Interviewer: The target is a DUF3291 domain-containing protein from Actinomycetes: MPPLPWRTKLPASPHQEYLVMASRLPLRSHRTIPRFLGLTMSVARQLEGTSGLVGYRLLAQPMRKTFWTLSAWTDRDALDAFVRTMPHLAVMGKLRTQMGPTRFTTWMAPGSALPIAWDDAMERLRRVPAPEGPASR

The starting nanobody, numbered sequentially like the target, is: EVQLVESGGGQVETGGSLRLSCQASGSNFGKYLMAWFRQRPGKEREFVATINPSGTRATYGSSVKGRFTISRDNAKSTVYLQMNSLKPEDTAVYYCYAYYFGGPSWGQGTQVTVSS

Backbone model:
């Protein structure tokens, strides 16, 4: 499944700082392409409907049972509003029972660094401690 | 494709108010994310405000939050920027911006000048 390209919704000013979020959403049991397509479309639809989003890219890895998001935001309030909808996405898609603990991280980056490379985002996510909810399984 | 025409720019004293308008042509205005950007003298273009297609959610740049209000009237295909408590630092060319499937559109810009 090819990664989606970076989608720009608002032009970034090269020297202005933007709030970047990366997230990793593990799926416990499914590798099927239709389920990953459905998840990808659901997340993209939510992102396209959000104000304050500068741009985003998504990556589905069915062989690794993993879904990744990368997004850049004009301010914290915009990001916080979107983050509050993430549990809703899981429930709406009946993915709750198939998802492991999610990880995310945020940092500031200048507009000239957008889009953030996947390698950079994944390295930052590897440094995030085990899930903050229930104990690791 | 959409064409955007800004109006309402001009000169105003510090502490004053202005209301910018942006008239959109073409169909499907209610599906567009609308935004305002500005370019201050000697500075790069920067984000000011954005509003979702239904007009129910707006987001602002930190330098204008609390002073500026974006709104839209989908029946008139128009987006507005109410600018209150204006400062000399708000002097800029203000641009209307639309985003929808098929890519972005920009207006020609309108000059706002805030005198001391």
């Amino acid at each position: 499944m090819p990664p989606l390209p970076w989608r720009t919704k608002l032009p970034a000013s090269p020297h202005q700082e933007y709030l970047v979020m990366a997230s990793r959403l593990p799926l416990r049991s499914h590798r099927t392409i239709p389920r990953f397509l459905g998840l990808t479309m659901s997340v993209a639809r939510q992102l396209e409907g959000t104000s304050g989003l500068v741009g985003y890219r998504l990556l589905a890895q069915p062989m690794r049972k993993t879904f990744w998001t990368l997004s850049a935001w004009t301010d914290r309030d915009a990001l916080d509003a979107f983050v509050r909808t993430m549990p809703h996405l899981a429930v709406m898609g009946k993915l709750r029972t198939q998802m492991g603990p999610t990880r995310f991280t945020t940092w500031m980056a200048p507009g000239s660094a957008l889009p953030i490379a996947w390698d950079d985002a994944m390295e930052r996510l590897r440094r995030v401690p085990a899930p903050e909810g229930p104990a690791s399984r | 494709e959409v064409q955007l025409v800004e109006s309402g720019g001009g000169q105003v004293e510090t502490g004053g108010s202005l209301r910018l308008s942006c008239q959109a042509s073409g169909s499907n205005f209610g599906k567009y994310l609308m935004a305002w950007f500005r370019q201050r003298p000697g500075k790069e273009r920067e984000f000011v405000a954005t509003i979702n297609p239904s007009g129910t959610r707006a987001t602002y740049g930190s330098s204008v939050k609390g002073r500026f209000t974006i709104s839209r009237d989908n029946a008139k295909s128009t987006v507005y920027l109410q600018m209150n408590s204006l400062k000399p630092e708000d002097t800029a060319v203000y641009y209307c911006y639309a985003y929808y499937f098929g890519g972005p559109s920009w207006g020609q810009g309108t000059q706002v000048t805030v005198s001391s």

All structures and binding outcomes here are computed predictions, not measurements.

How would you describe the impact of G to R at position 103? This CDR3 glycine has no steady target contact.

Designer: Strongly positive, by prediction, so this variant becomes the reference. The arginine makes no steady contact either, but binder Y99 and F101 now pack against target E48. The effect may be indirect, through the loop's shape.

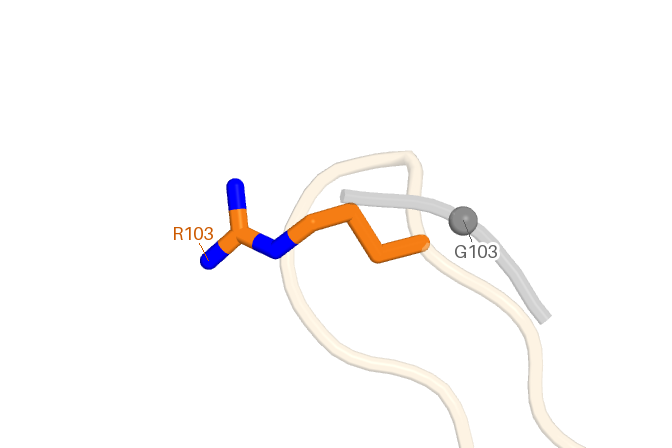
G to R at position 103, with no target residue near enough to draw; close-ups show old side chains gray, new ones orange and target residues blue. Only one of the repeated predictions is pictured each time, with dashes for its possible hydrogen bonds; some don't hold up in repeat predictions, and the text doesn't count them.

Interviewer: Do Y to V at position 97 and Y to F at position 99 cost us anything? In CDR3, Y97 hydrogen-bonds to the target's K9 backbone and packs against L10 and P11. Y99 touches target K9 and E48, hydrogen-bonding to the latter.

Designer: Yes, much predicted binding is lost, and no reliable pose emerges. Both hydroxyls and one ring disappear together, so neither replacement can be singled out.

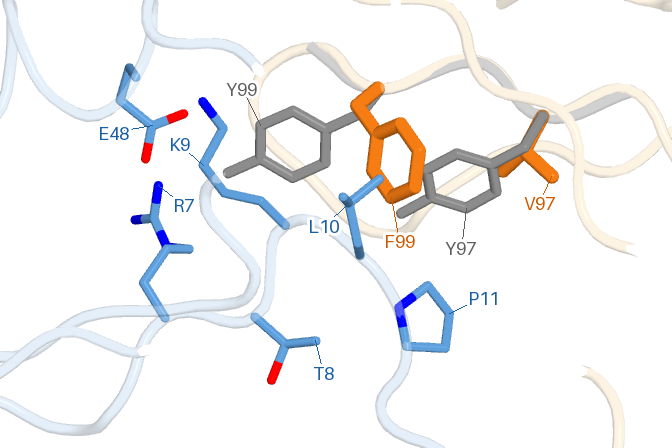
Y to V at position 97 and Y to F at position 99, overlaid on the reference pose near target K9, L10, P11 and E48.

Interviewer: Predict the consequence of Y to N at position 97, the tyrosine lying against target K9 to P11.

Designer: Probably far weaker engagement, with no trustworthy placement. Asparagine can hydrogen-bond, but likely lacks the reach and broad surface to cover target L10 and P11.

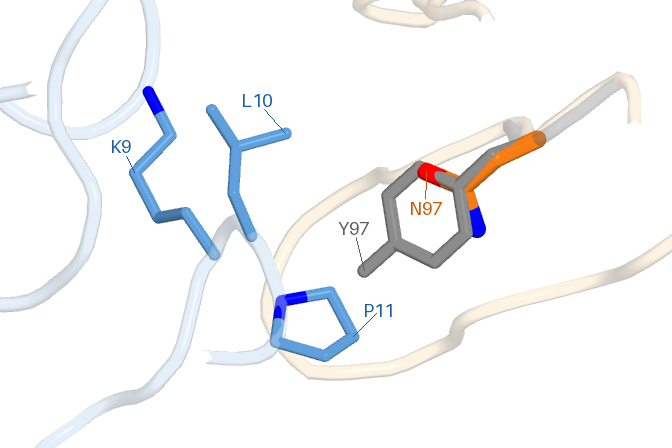
Y to N at position 97, overlaid on the reference pose near target K9, L10 and P11.

Interviewer: Do L to E at position 33 and Y to S at position 99 impair binding? L33, in CDR1, grazes target K9, L10, T50 and S51, while Y99 contacts K9 and E48.

Designer: Yes, predicted binding is impaired. E33 forms a salt bridge with target K9, but S99 only brushes that lysine, and binder T50 leaves target L10. The new charge pair apparently cannot offset the pair's costs.

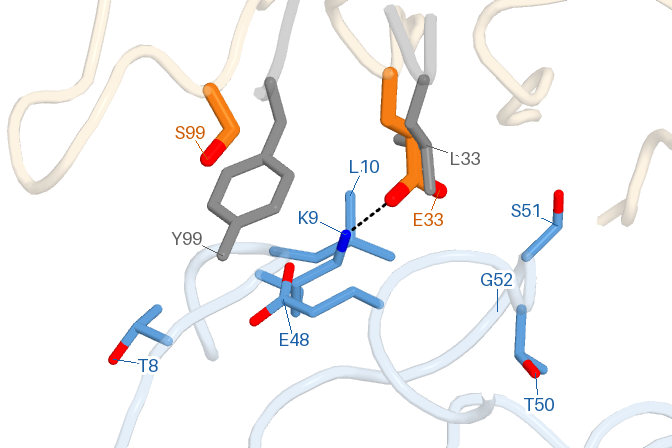
L to E at position 33 and Y to S at position 99, near target K9, L10 and E48.

Interviewer: What would you expect from L to V at position 33, trimming that lightly touching leucine?

Designer: Probably weaker binding. V33 packs against target G49, and CDR2 gains contacts with target G49, T74 and A81, while binder E44 loses a hydrogen bond to target H15. These mixed changes don't clearly explain the decline.

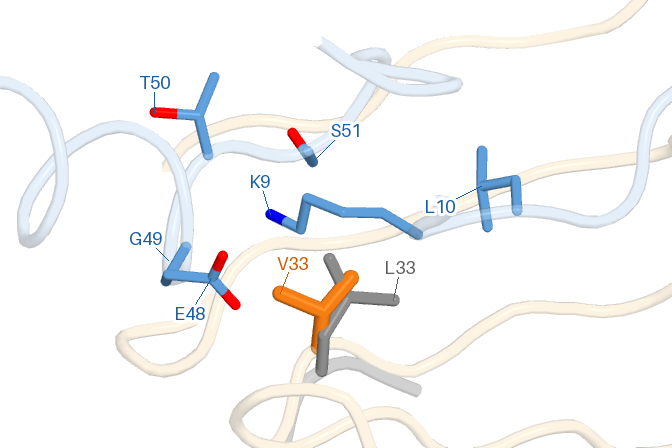
L to V at position 33, near target K9, L10, G49 and S51.

Interviewer: How would you describe the impact of Y to S at position 99 alone, replacing the partner of target K9 and E48?

Designer: Negligible, most likely, and the reference stays. Serine just skims target T8 and K9, and binder F101 leaves E48. Binder L33 now packs against K9, perhaps compensating. That points to E33 as the liability in the earlier pair.

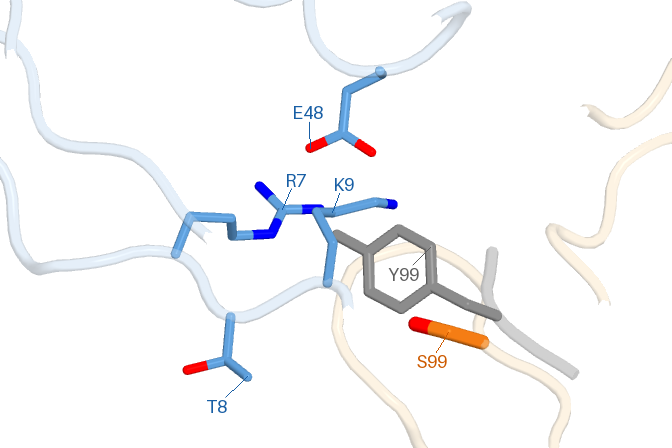
Y to S at position 99, near target R7, T8, K9 and E48.

Interviewer: Does Y to V at position 97 alone cost anything? The tyrosine holds the target's K9 backbone and covers L10 and P11.

Designer: Yes, the predicted loss is large, with no dependable pose. This replacement suffices to sink the design even with Y99 intact. A small hydrophobic group seems no substitute for the ring and hydroxyl.

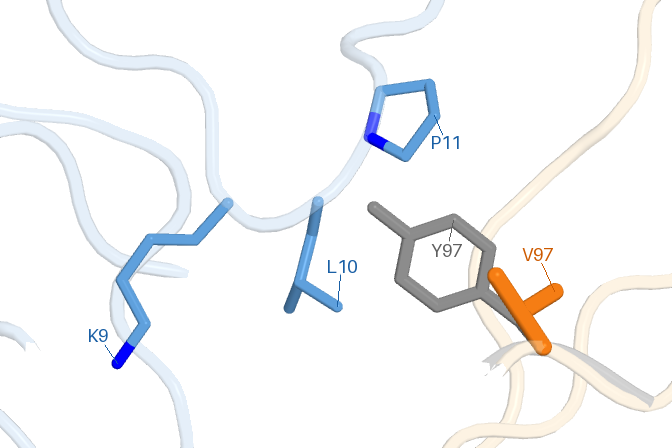
Y to V at position 97, overlaid on the reference pose near target K9, L10 and P11.

Interviewer: Predict the consequence of R to G at position 57. This CDR2 arginine brushes target S51 and A81.

Designer: Probably no change in engagement, so we keep the reference. Glycine still grazes S51, and binder Y99 picks up target R7. The arginine seems to contribute little in this design.

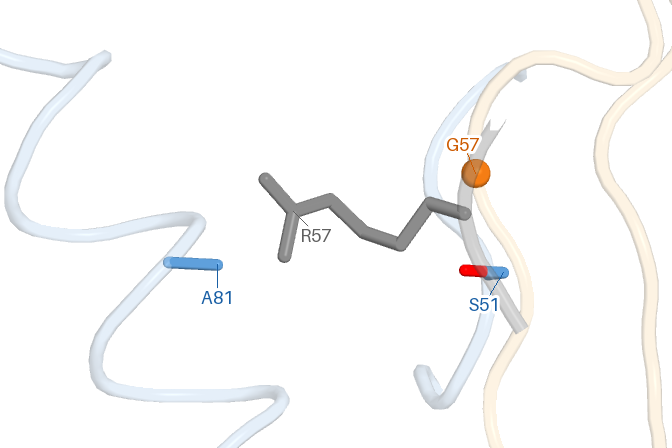
R to G at position 57, near target S51 and A81.

Interviewer: Do F to L at position 101 and P to R at position 104 impair binding? In CDR3, F101 rests on target E48, and P104 has no lasting contact.

Designer: No, they improve predicted binding, and both enter the reference. L101 still packs against E48, and R104 hydrogen-bonds to the target's T8 backbone. Binder Y99 gains a hydrogen bond to target R7, and binder E44 gains contacts with target S13 and H15. The added bonds may help, but neither replacement can be credited alone.

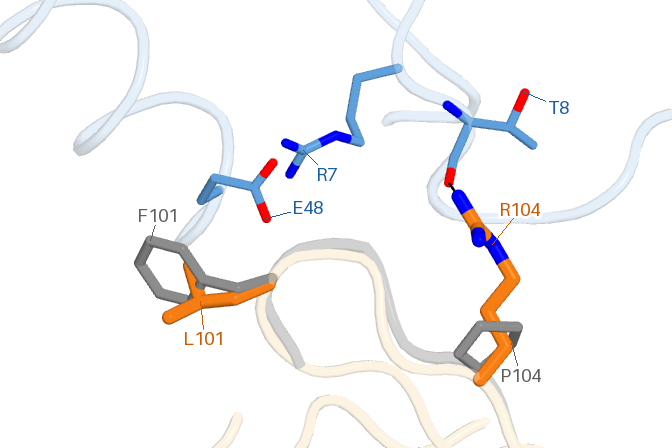
F to L at position 101 and P to R at position 104, near target R7, T8 and E48.

Interviewer: What would you expect from L to Y at position 33? The leucine now sits against target S51.

Designer: Probably much weaker binding, and no convincing pose appears. The ring may crowd the site. Since glutamate and valine also fare worse, leucine's size and shape seem to matter.

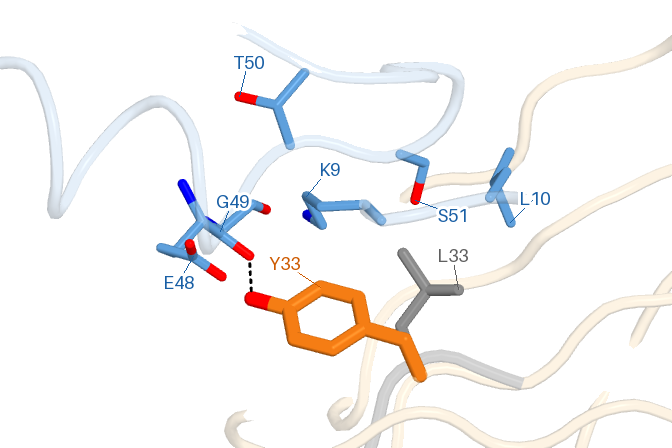
L to Y at position 33, near target K9, L10, G49 and S51.

Interviewer: How would you describe the impact of Y to L at position 99 with G to A at position 102? Y99 hydrogen-bonds to target R7 and E48 and packs against K9 and E48. G102 barely reaches R7.

Designer: Strongly negative, most likely. L99 keeps only K9, and A102 has no steady contact. Binder Y97 loses its packing on K9, and L101 leaves E48. Serine at 99 is tolerated in an earlier reference, so the missing tyrosine may not explain everything. Leucine's shape or the glycine's lost flexibility could contribute.

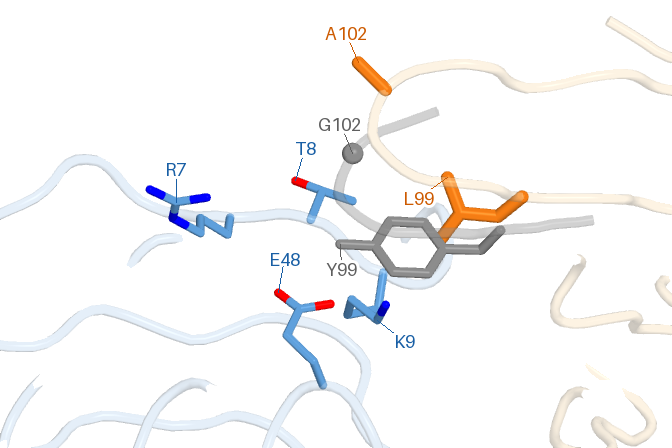
Y to L at position 99 and G to A at position 102, near target R7, K9 and E48.

Interviewer: Does Y to F at position 97 cost anything? The tyrosine packs along target K9, L10 and P11 and bonds to the K9 backbone.

Designer: Yes, predicted binding falls, though less steeply than with valine or asparagine. Phenylalanine keeps L10 and P11 but loses both K9 contacts. This suggests the ring sustains the pose and the hydroxyl adds grip.

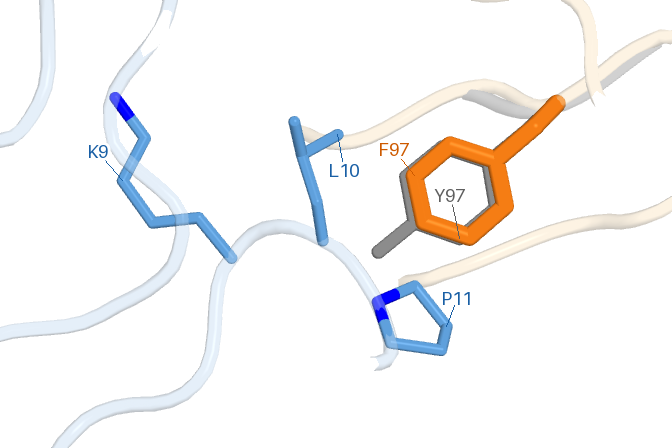
Y to F at position 97, near target K9, L10 and P11.

Interviewer: Predict the consequence of T to K at position 59. This CDR2 threonine lies against target G52 and D75.

Designer: Probably weaker engagement. Lysine touches target G52 and A78 but forms no salt bridge with the nearby aspartates, and binder Y99 loses its bond to target R7. A compact side chain may fit better here.

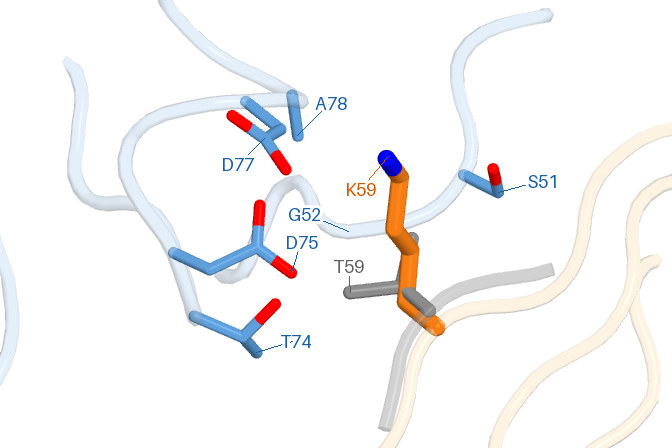
T to K at position 59, near target G52, D75, D77 and A78.

Interviewer: Does T to D at position 50 impair binding? This CDR2 threonine packs against target L10.

Designer: No, it improves predicted binding and joins the reference. D50 packs against target S51 and hydrogen-bonds to the G52 backbone, while binder P53 meets target G49. A carboxylate accepts hydrogen bonds well, which plausibly suits this loop's backbone.

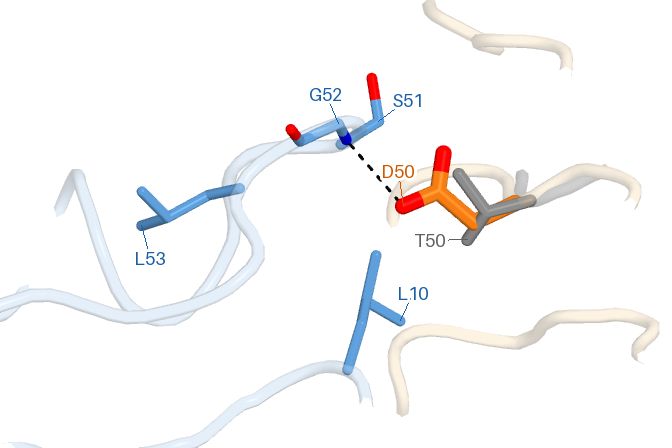
T to D at position 50, near target L10, S51 and G52.

Interviewer: What would you expect from P to N at position 53, the CDR2 proline touching target G49?

Designer: Probably nothing, and the proline stays. Asparagine has no steady contact. Binder R57 loses a hydrogen bond to the target's D77 backbone, while binder E44 gains packing on target H15. The lost contacts appear dispensable.

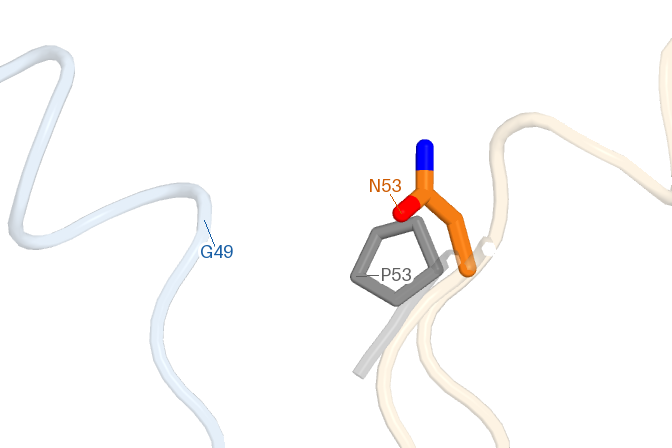
P to N at position 53, near target G49.

Interviewer: Which design comes out best?

Designer: The one carrying D50, L101, R103 and R104. It has a confidently modelled interface and is predicted to bind far better than the start: EVQLVESGGGQVETGGSLRLSCQASGSNFGKYLMAWFRQRPGKEREFVADINPSGTRATYGSSVKGRFTISRDNAKSTVYLQMNSLKPEDTAVYYCYAYYLGRRSWGQGTQVTVSS

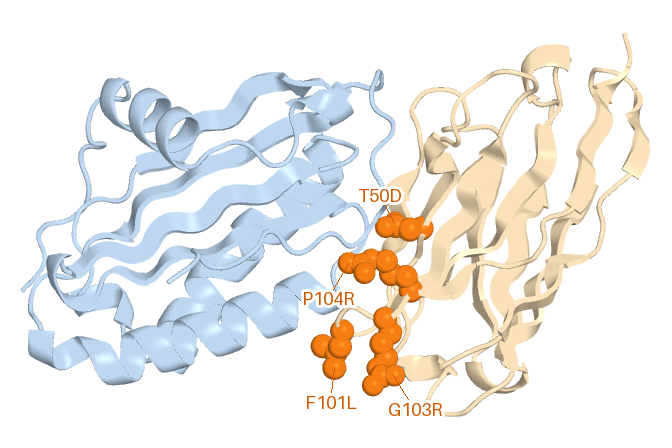
The final complex, with the target pale blue, the binder pale orange and side chains that differ from the start as orange spheres.

Interviewer: What does this target want from a binder?

Designer: The predictions favor tyrosine at 97 above all, with its ring over target L10 and P11 and a hydrogen bond to the K9 backbone. Framework residues F37, F47 and W106 add packing on that stretch, while E44 and R45 bond to target H15 and S13, though no variant probes these five.

They also favor leucine at 33, aspartate at 50 and a compact threonine at 59 along the target's S51 and G52 loop. In CDR3, they favor arginine at 103, and L101 with R104 as a pair. Binder positions 53 and 57 look tolerant, and 99 accepts serine in one setting.

They argue against replacing Y97 or L33, placing lysine at 59, or combining L99 with A102.